Mutating a nanobody against an MxaD family protein

The target is an MxaD family protein from a Cellvibrionales bacterium, possibly a single domain of it: MVELTVIRNISASIDTVWAVLDDYGNLSWIPGADNVEVIGEGVGMTRRLHMPGLDSPIDETLTAKDIAAKTFSYTIPKNAVIPFDDYNATVSVTGDGGSATVNWYCSFDQGDVPEADAKSMIEGSYTMMLDALADKLEA

The starting nanobody, numbered sequentially like the target, is: QVQLQESGGGLVQAGGSLRLSCAASGSISDYNIMTWYRQAPGKQREWVATMLSNGRLVYASSVEGRFTLSRDNAKNTVYLQMNSLKPEDTAVYYCNLLEFYVSYWGQGTQVTVSS

This is the structural model for those sequences.
Amino acid sequence: MVELTVIRNISASIDTVWAVLDDYGNLSWIPGADNVEVIGEGVGMTRRLHMPGLDSPIDETLTAKDIAAKTFSYTIPKNAVIPFDDYNATVSVTGDGGSATVNWYCSFDQGDVPEADAKSMIEGSYTMMLDALADKLEA
Amino acid sequence: QVQLQESGGGLVQAGGSLRLSCAASGSISDYNIMTWYRQAPGKQREWVATMLSNGRLVYASSVEGRFTLSRDNAKNTVYLQMNSLKPEDTAVYYCNLLEFYVSYWGQGTQVTVSS
């Protein structure tokens, strides 16, 4: 089992950052994640990503959300993009009135993938996505 | 940052062959997905072929049997060998690297197939 966390400070208010992340089915802030189907609402809802070249979509299901604490959790079944079992993640936003800190935690069973490679893959991707979020919001 | 550079495009007669290259630079894991797309003028971008992270190769039905993916791990480069080219293969060919949620695009290379 692998656990990791990526932390990013963003020069925007907590409410501004949370408003983007809270809109679970809207991944327009991630470059290339523009074919998303939303199924359901609230806890249990799924954002279904249709990726070019893949026959099967990637389902990401919201498992918990606490609006007061500004945190949510989700799961992703093993797939061609995320070749891990038991992937689960928790995103939280903290900070003060002028800046926010995003904490993106996950855990998963890496199976036959070497731990260092699995961590590098996800840390790199989380970092790139949070940089894109920061670029969008730090105008 | 990962950067992708396509090369190998050009003008070729129908029935001919070209080999496209997509070279990736920067820090990437071995667990990525490399995909070729193409876009003809006035048309939507069309999926062509994908190399999955486990090495499996998947082709669009329009190119299966004519196009072949391969990889040179030492050069971190994916190739698209295009044989028996047809005028309808004329397009700008783009490579895409997908690592988790994050996708990187090359600038494209023009392939023109004359009849």

All structures and outcomes here are computed, and none is measured.

Candidate 1 changes the nanobody's CDR3: phenylalanine 100 to glutamine, valine 102 to serine and serine 103 to methionine. It is a poorer predicted binder than its parent, the starting design. Neither has a reliable modelled position on the target, so contacts cannot explain the difference.

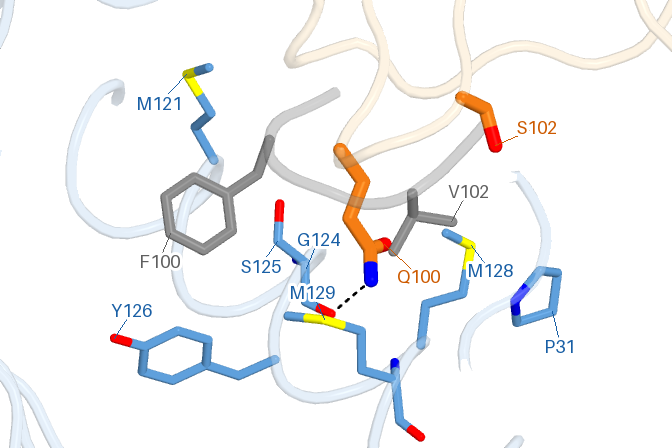
Phenylalanine 100 to glutamine and valine 102 to serine near target Met121, Ser125 and Met128, with old side chains gray, new ones orange and target residues blue. Throughout, dashed lines are the polar contacts of just the one model drawn; the text follows the consensus of the predictions, so the two can differ.

Candidate 2 mutates phenylalanine 100 to tryptophan and tyrosine 101 to asparagine. Predicted affinity falls. A larger ring beside a small amide leaves the placement just as uncertain.

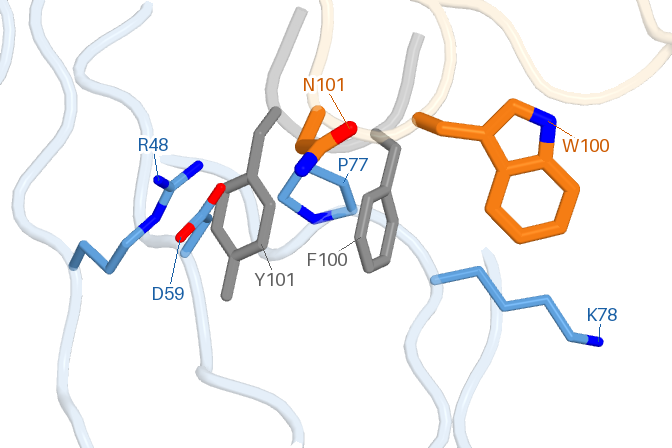
Phenylalanine 100 to tryptophan and tyrosine 101 to asparagine, with target Arg48, Asp59 and Lys78.

Candidate 3 combines serine 53 to asparagine in CDR2 with phenylalanine 100 to tyrosine and tyrosine 101 to aspartate. The result is a predicted loss. CDR3 becomes more polar and still finds no definite site.

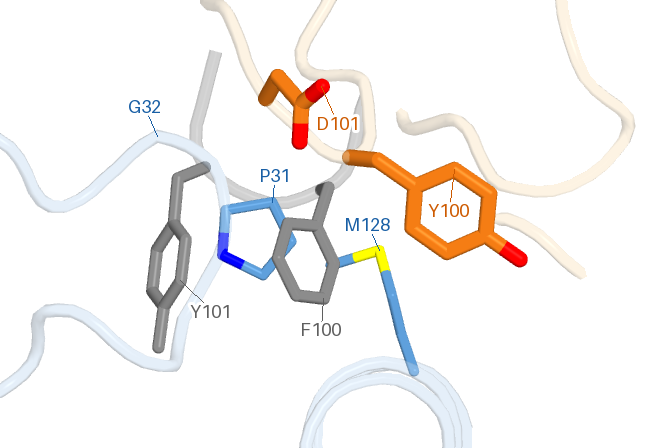
Phenylalanine 100 to tyrosine and tyrosine 101 to aspartate, with target Pro31, Gly32 and Met128.

Candidate 4 takes serine 29 to asparagine in CDR1, phenylalanine 100 to tryptophan and tyrosine 101 to phenylalanine. It is a poorer predicted binder. Keeping the loop tip aromatic does not settle the complex either.

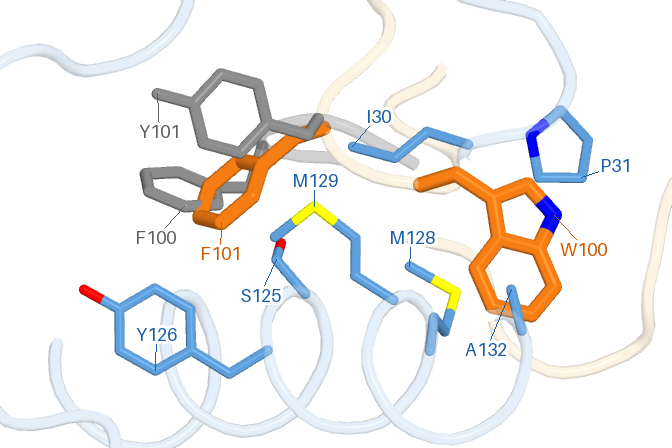
Tyrosine 101 to phenylalanine and phenylalanine 100 to tryptophan, with target Ser125, Tyr126 and Met129.

Candidate 5 alters each CDR: tyrosine 31 to lysine, leucine 52 to tyrosine and valine 102 to alanine. Predicted affinity falls, again without trustworthy contacts to interpret. The starting design remains the parent.

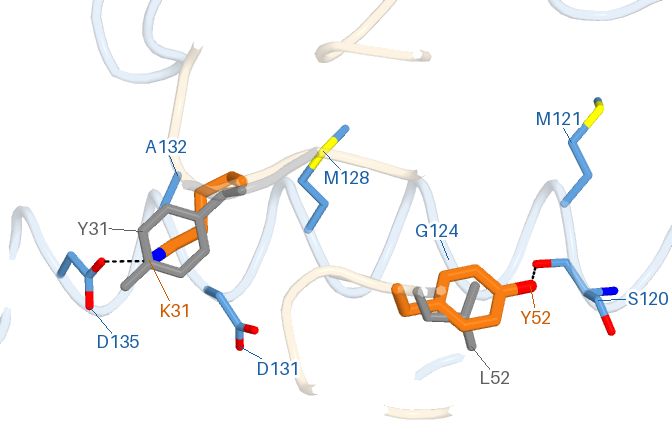
Tyrosine 31 to lysine and leucine 52 to tyrosine, with target Met121, Met128 and Asp131.

Candidate 6 changes tyrosine 101 to leucine and valine 102 to threonine. This is a large predicted gain, and the nanobody now takes a defined position. Leu101 rests against target Ile58 and Ile82, a natural match between branched hydrocarbon side chains. Thr102 hydrogen-bonds to target Ser125 and lies against Met128 in the same helix. Threonine keeps roughly the shape of valine while adding a hydroxyl, which plausibly suits a serine set among nonpolar neighbours. The mutations arrive together, so neither earns separate credit. Both carry forward in the new parent.

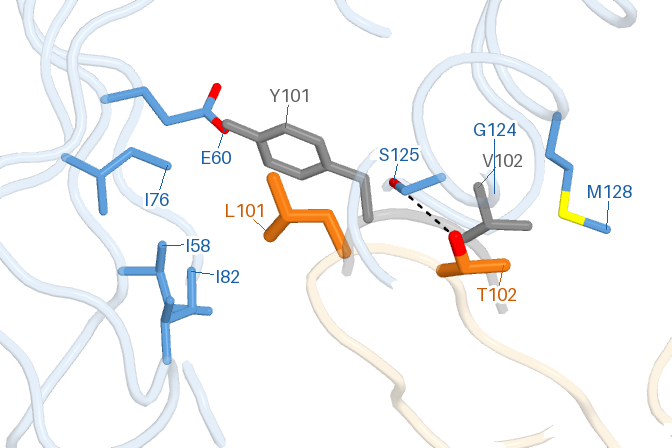
Tyrosine 101 to leucine and valine 102 to threonine, with target Ile58, Ile82, Ser125 and Met128.

Candidate 7 mutates tyrosine 31 to phenylalanine and phenylalanine 100 to glycine. Predicted affinity falls sharply, and the placement becomes uncertain. In the parent, Tyr31 lies on target Val113, Pro114 and Met121, while Phe100 nestles among target Ile82, Phe84, Tyr87, Met121, Ile122 and Ser125. Glycine would leave that largely hydrophobic pocket empty and loosen the loop. That seems a likelier cause than the missing hydroxyl at 31, though the two are not separated.

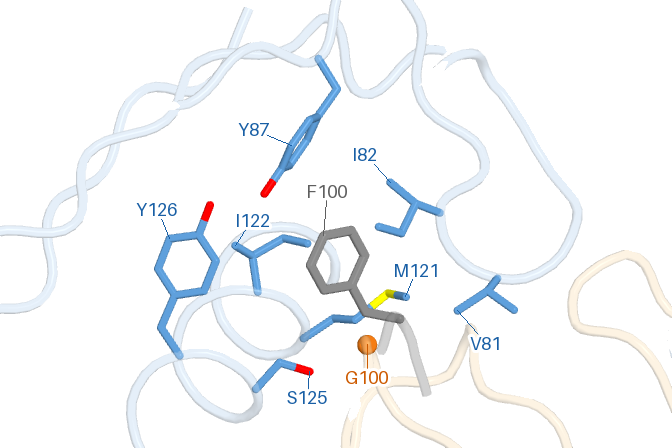
Phenylalanine 100 to glycine, with target Ile82, Tyr87, Met121 and Ile122.

Candidate 8 pairs tyrosine 31 to aspartate with leucine 98 to valine. It is a much poorer predicted binder, with no dependable pose. The parent's Leu98 only grazes target Met51 and Val81, and valine has less reach. Aspartate trades a ring for a charge beside target Val113 and Met121, which probably fits that nonpolar patch badly.

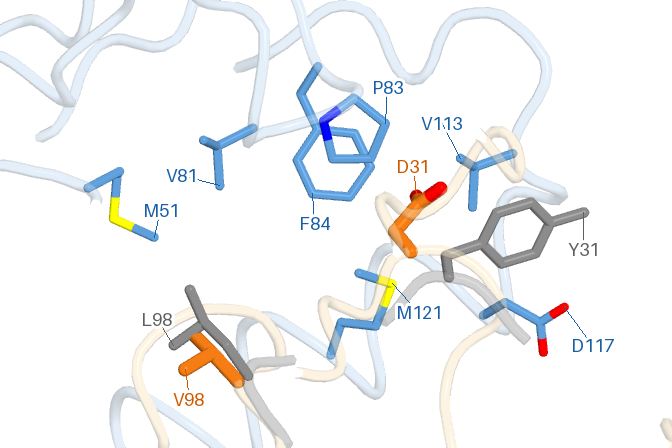
Tyrosine 31 to aspartate and leucine 98 to valine, with target Met51, Val81, Val113 and Met121.

Candidate 9 carries threonine 50 to isoleucine, valine 58 to isoleucine and leucine 101 to glutamine. A large predicted loss follows, and the pose is no longer resolved. In the parent's CDR2, Thr50 brushes target Pro52 and Val58 meets target Gly53, so added bulk could crowd that loop. Glutamine also brings an amide to where Leu101 meets the target's isoleucines, which offer it no side-chain hydrogen bond.

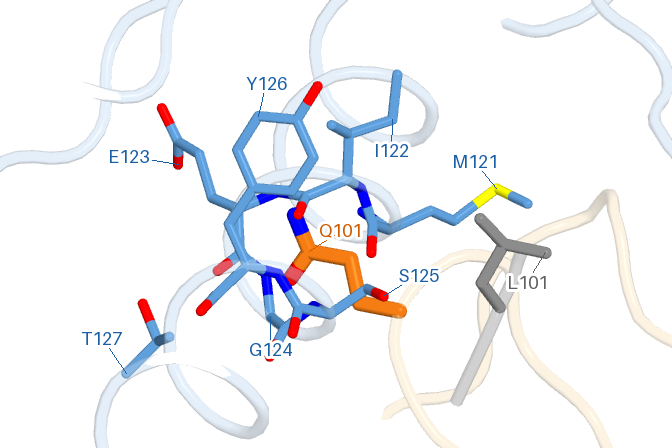
Leucine 101 to glutamine, with target Met121, Ile122, Ser125 and Tyr126.

Candidate 10 changes valine 58 to proline, leucine 98 to isoleucine and phenylalanine 100 to tyrosine. Predicted affinity falls steeply, and the model cannot place the nanobody with confidence. The pocket around Phe100 may lack room or a partner for a hydroxyl. Proline could equally distort the backbone near target Gly53, so the cause stays open.

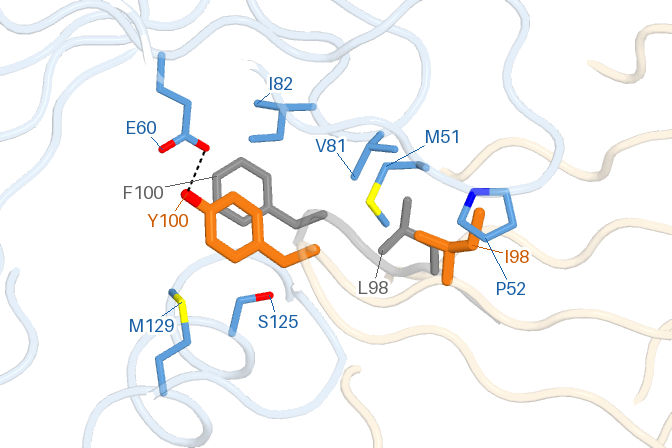
Phenylalanine 100 to tyrosine and leucine 98 to isoleucine, with target Met51, Val81, Ile82 and Ser125.

Candidate 11 takes serine 29 to tyrosine, leucine 98 to tyrosine and phenylalanine 100 to tryptophan. It is a far poorer predicted binder and has no settled orientation. The parent's Ser29 and Phe100 both touch target Met121, with Leu98 beside target Met51. Larger rings at 98 and 100 may overfill the space available to CDR3.

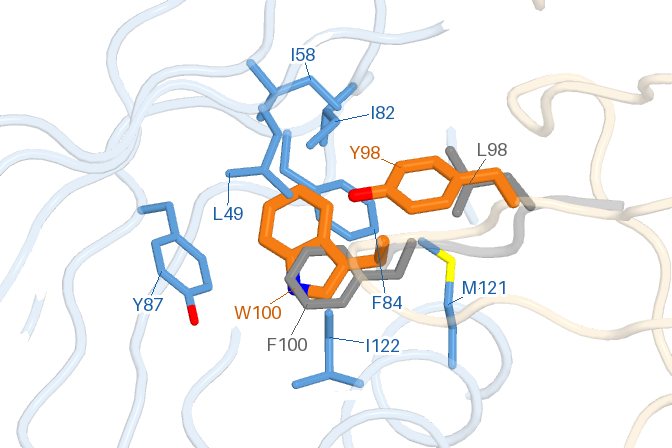
Phenylalanine 100 to tryptophan and leucine 98 to tyrosine, with target Ile82, Phe84, Tyr87 and Met121.

Candidate 12 mutates tyrosine 31 to methionine and leucine 101 to histidine. The predicted loss is large, and no reliable contacts remain. Methionine stays nonpolar but gives up the flat face that Tyr31 lays on the target. Histidine offers a polar ring to target Ile58 and Ile82, probably a worse match than leucine.

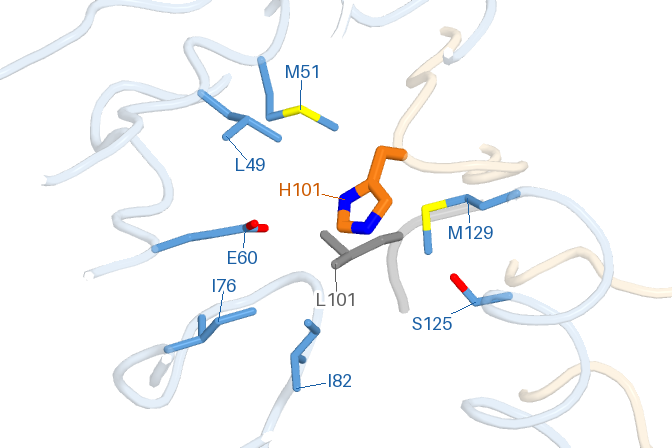
Leucine 101 to histidine, with target Leu49, Glu60, Ile76 and Ile82.

Candidate 13 combines valine 58 to isoleucine, glutamate 99 to lysine and phenylalanine 100 to glutamate. Predicted affinity falls a long way, and the nanobody sits differently. The parent's Glu99 leans on target Met121 and Phe100 fills the pocket, but neither replacement keeps a stable contact. Residue 58 moves from target Gly53 to Ala64. The cost of burying a carboxylate in a hydrophobic pocket could explain the shift.

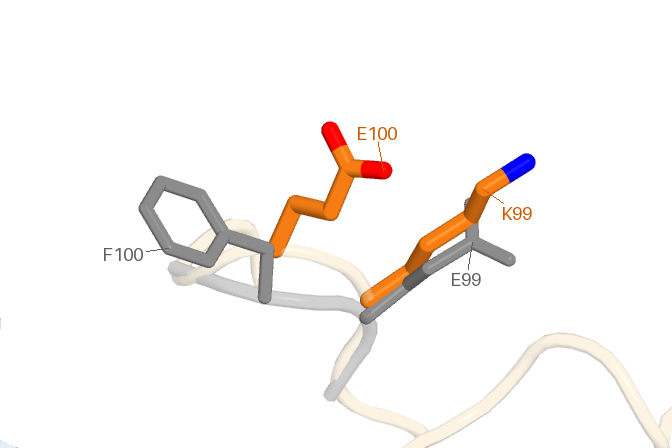
Phenylalanine 100 to glutamate and glutamate 99 to lysine, with no target residue near enough to draw.

Candidate 14 changes tyrosine 31 to alanine, leucine 101 to tyrosine and tyrosine 104 to arginine. It is a much poorer predicted binder, with its position in doubt. It removes both the ring at 31 and the ring that Tyr104 sets against target Met128. Thr102 does not suffice here with tyrosine back at 101, but the other mutations prevent a clean test of that pair.

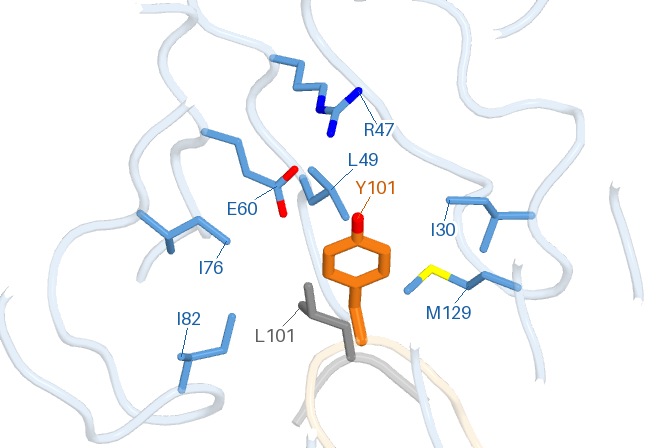
Leucine 101 to tyrosine, with target Leu49, Glu60, Ile76 and Ile82.

Candidate 15 mutates isoleucine 33 to valine in CDR1 and arginine 56 to lysine in CDR2. Predicted affinity rises. Val33 touches target Val81 more lightly than isoleucine does, neither residue at 56 holds a consistent contact, and the nanobody's Val58 leaves target Gly53. These contacts do not explain the gain. Both mutations are kept, and this candidate becomes the parent.

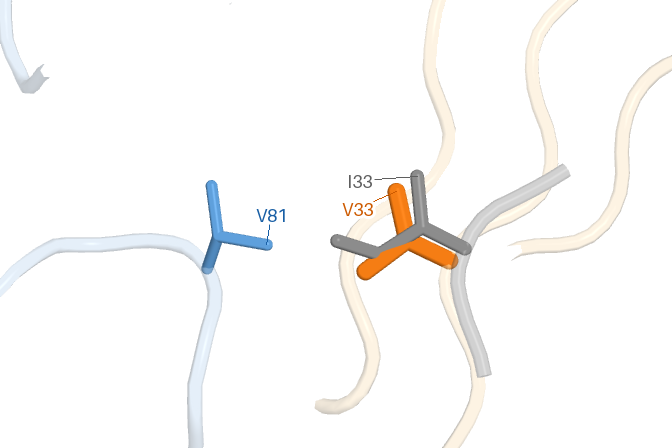
Isoleucine 33 to valine, with target Val81.

Candidate 16 takes serine 29 to leucine, leucine 98 to glutamate and leucine 101 to aspartate. The outcome is a large predicted loss, with no convincing pose. In this parent, Ser29 touches target Met121, Leu98 rests on Met51, and Leu101 still meets Ile58 and Ile82. Acids in place of those leucines would probably shed water without finding compensating partners, and target Glu60 nearby may repel them.

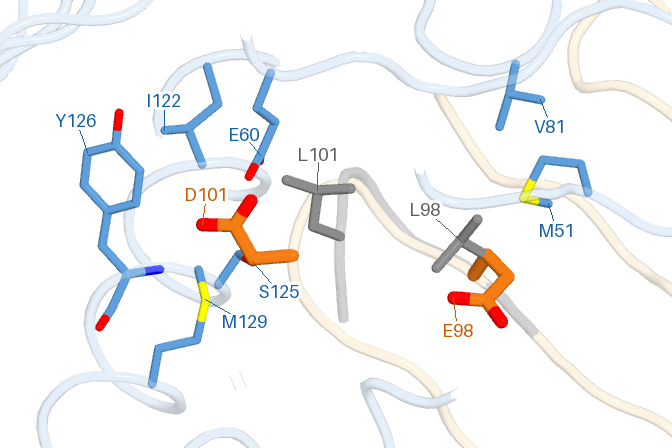
Leucine 101 to aspartate and leucine 98 to glutamate, with target Met51, Glu60 and Val81.

Candidate 17 pairs tyrosine 31 to asparagine with phenylalanine 100 to alanine. Predicted affinity falls heavily, and the placement is again unreliable. The parent's Tyr31 spans target Val113, Pro114, Asp117 and Met121, and Phe100 occupies the adjoining pocket. Such small replacements are unlikely to cover either surface.

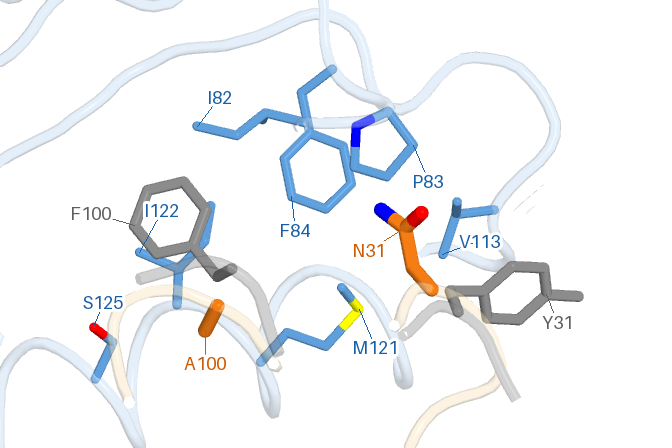
Phenylalanine 100 to alanine and tyrosine 31 to asparagine, with target Ile82, Phe84, Val113 and Met121.

Candidate 18 changes serine 29 to tyrosine, valine 58 to glycine and serine 103 to threonine. It is a better predicted binder. Tyr29 gives up the serine's contact with target Met121, and Gly58 only skims target Leu54, where valine sits firmly. Thr103 gains a faint touch on target Pro31 and Gly32. Elsewhere, the nanobody's Ile28 now meets target Asp117 and Met121, while its Tyr31 exchanges Pro114 and Asp117 for Pro83. This resettling of CDR1 may underlie the gain, though no mutation is isolated. All three are retained.

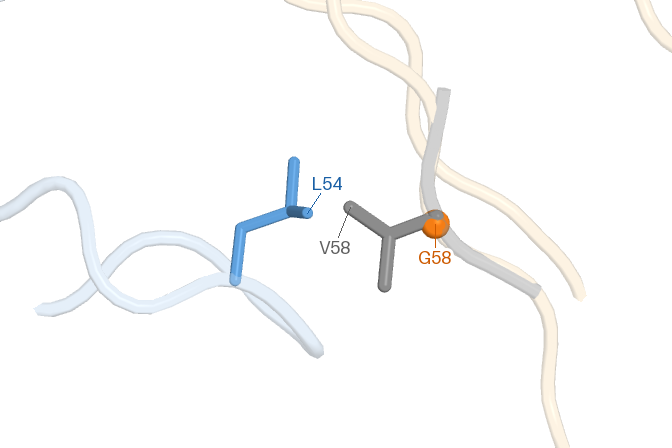
Valine 58 to glycine, with target Leu54.

Candidate 18 is the best design overall, a far better predicted binder than the start, with a confidently modelled interface. It carries Tyr29, Val33, Lys56, Gly58, Leu101, Thr102 and Thr103.

Its sequence is: QVQLQESGGGLVQAGGSLRLSCAASGSIYDYNVMTWYRQAPGKQREWVATMLSNGKLGYASSVEGRFTLSRDNAKNTVYLQMNSLKPEDTAVYYCNLLEFLTTYWGQGTQVTVSS

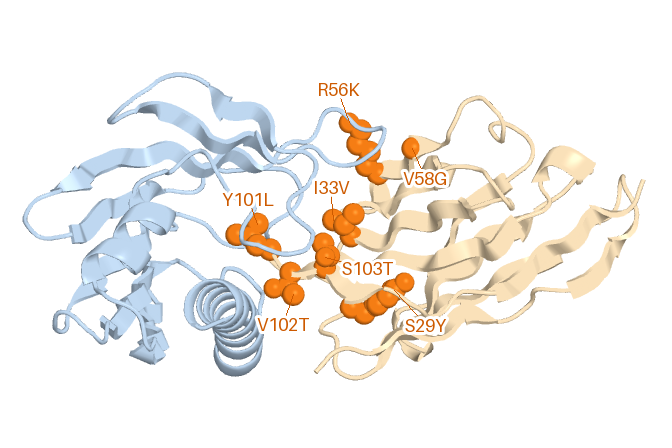
The final complex, with the target pale blue, the nanobody pale orange and side chains that differ from the start as orange spheres.

The predictions favor a mostly hydrophobic interface centred on CDR3. They favor phenylalanine at nanobody position 100, in the pocket lined by target Ile82, Phe84, Tyr87, Met121 and Ile122, and a branched aliphatic residue at 101 against target Ile58 and Ile82. Position 102 suits a small hydroxyl side chain that bonds to target Ser125. Leu98 and Tyr104 flank these, on target Met51 and Met128 respectively.

In CDR1, the favored design sets Ile28 and Tyr31 against target Met121, with Val33 on Met51 and Val81. Nanobody Thr35, Trp47, Leu52 and Lys56 cover the target loop from Met51 to Leu54, while Thr50 and Ser53 hydrogen-bond to the backbones of target Pro52 and Val81 respectively.

The predictions argue against shrinking, enlarging or charging residue 100, putting polar or aromatic groups at 101, and replacing Tyr31 or Leu98. Each warning rests on combined mutations, so none fixes the cost of a single change. The predicted gains all come with Phe100 and Tyr31 left in place.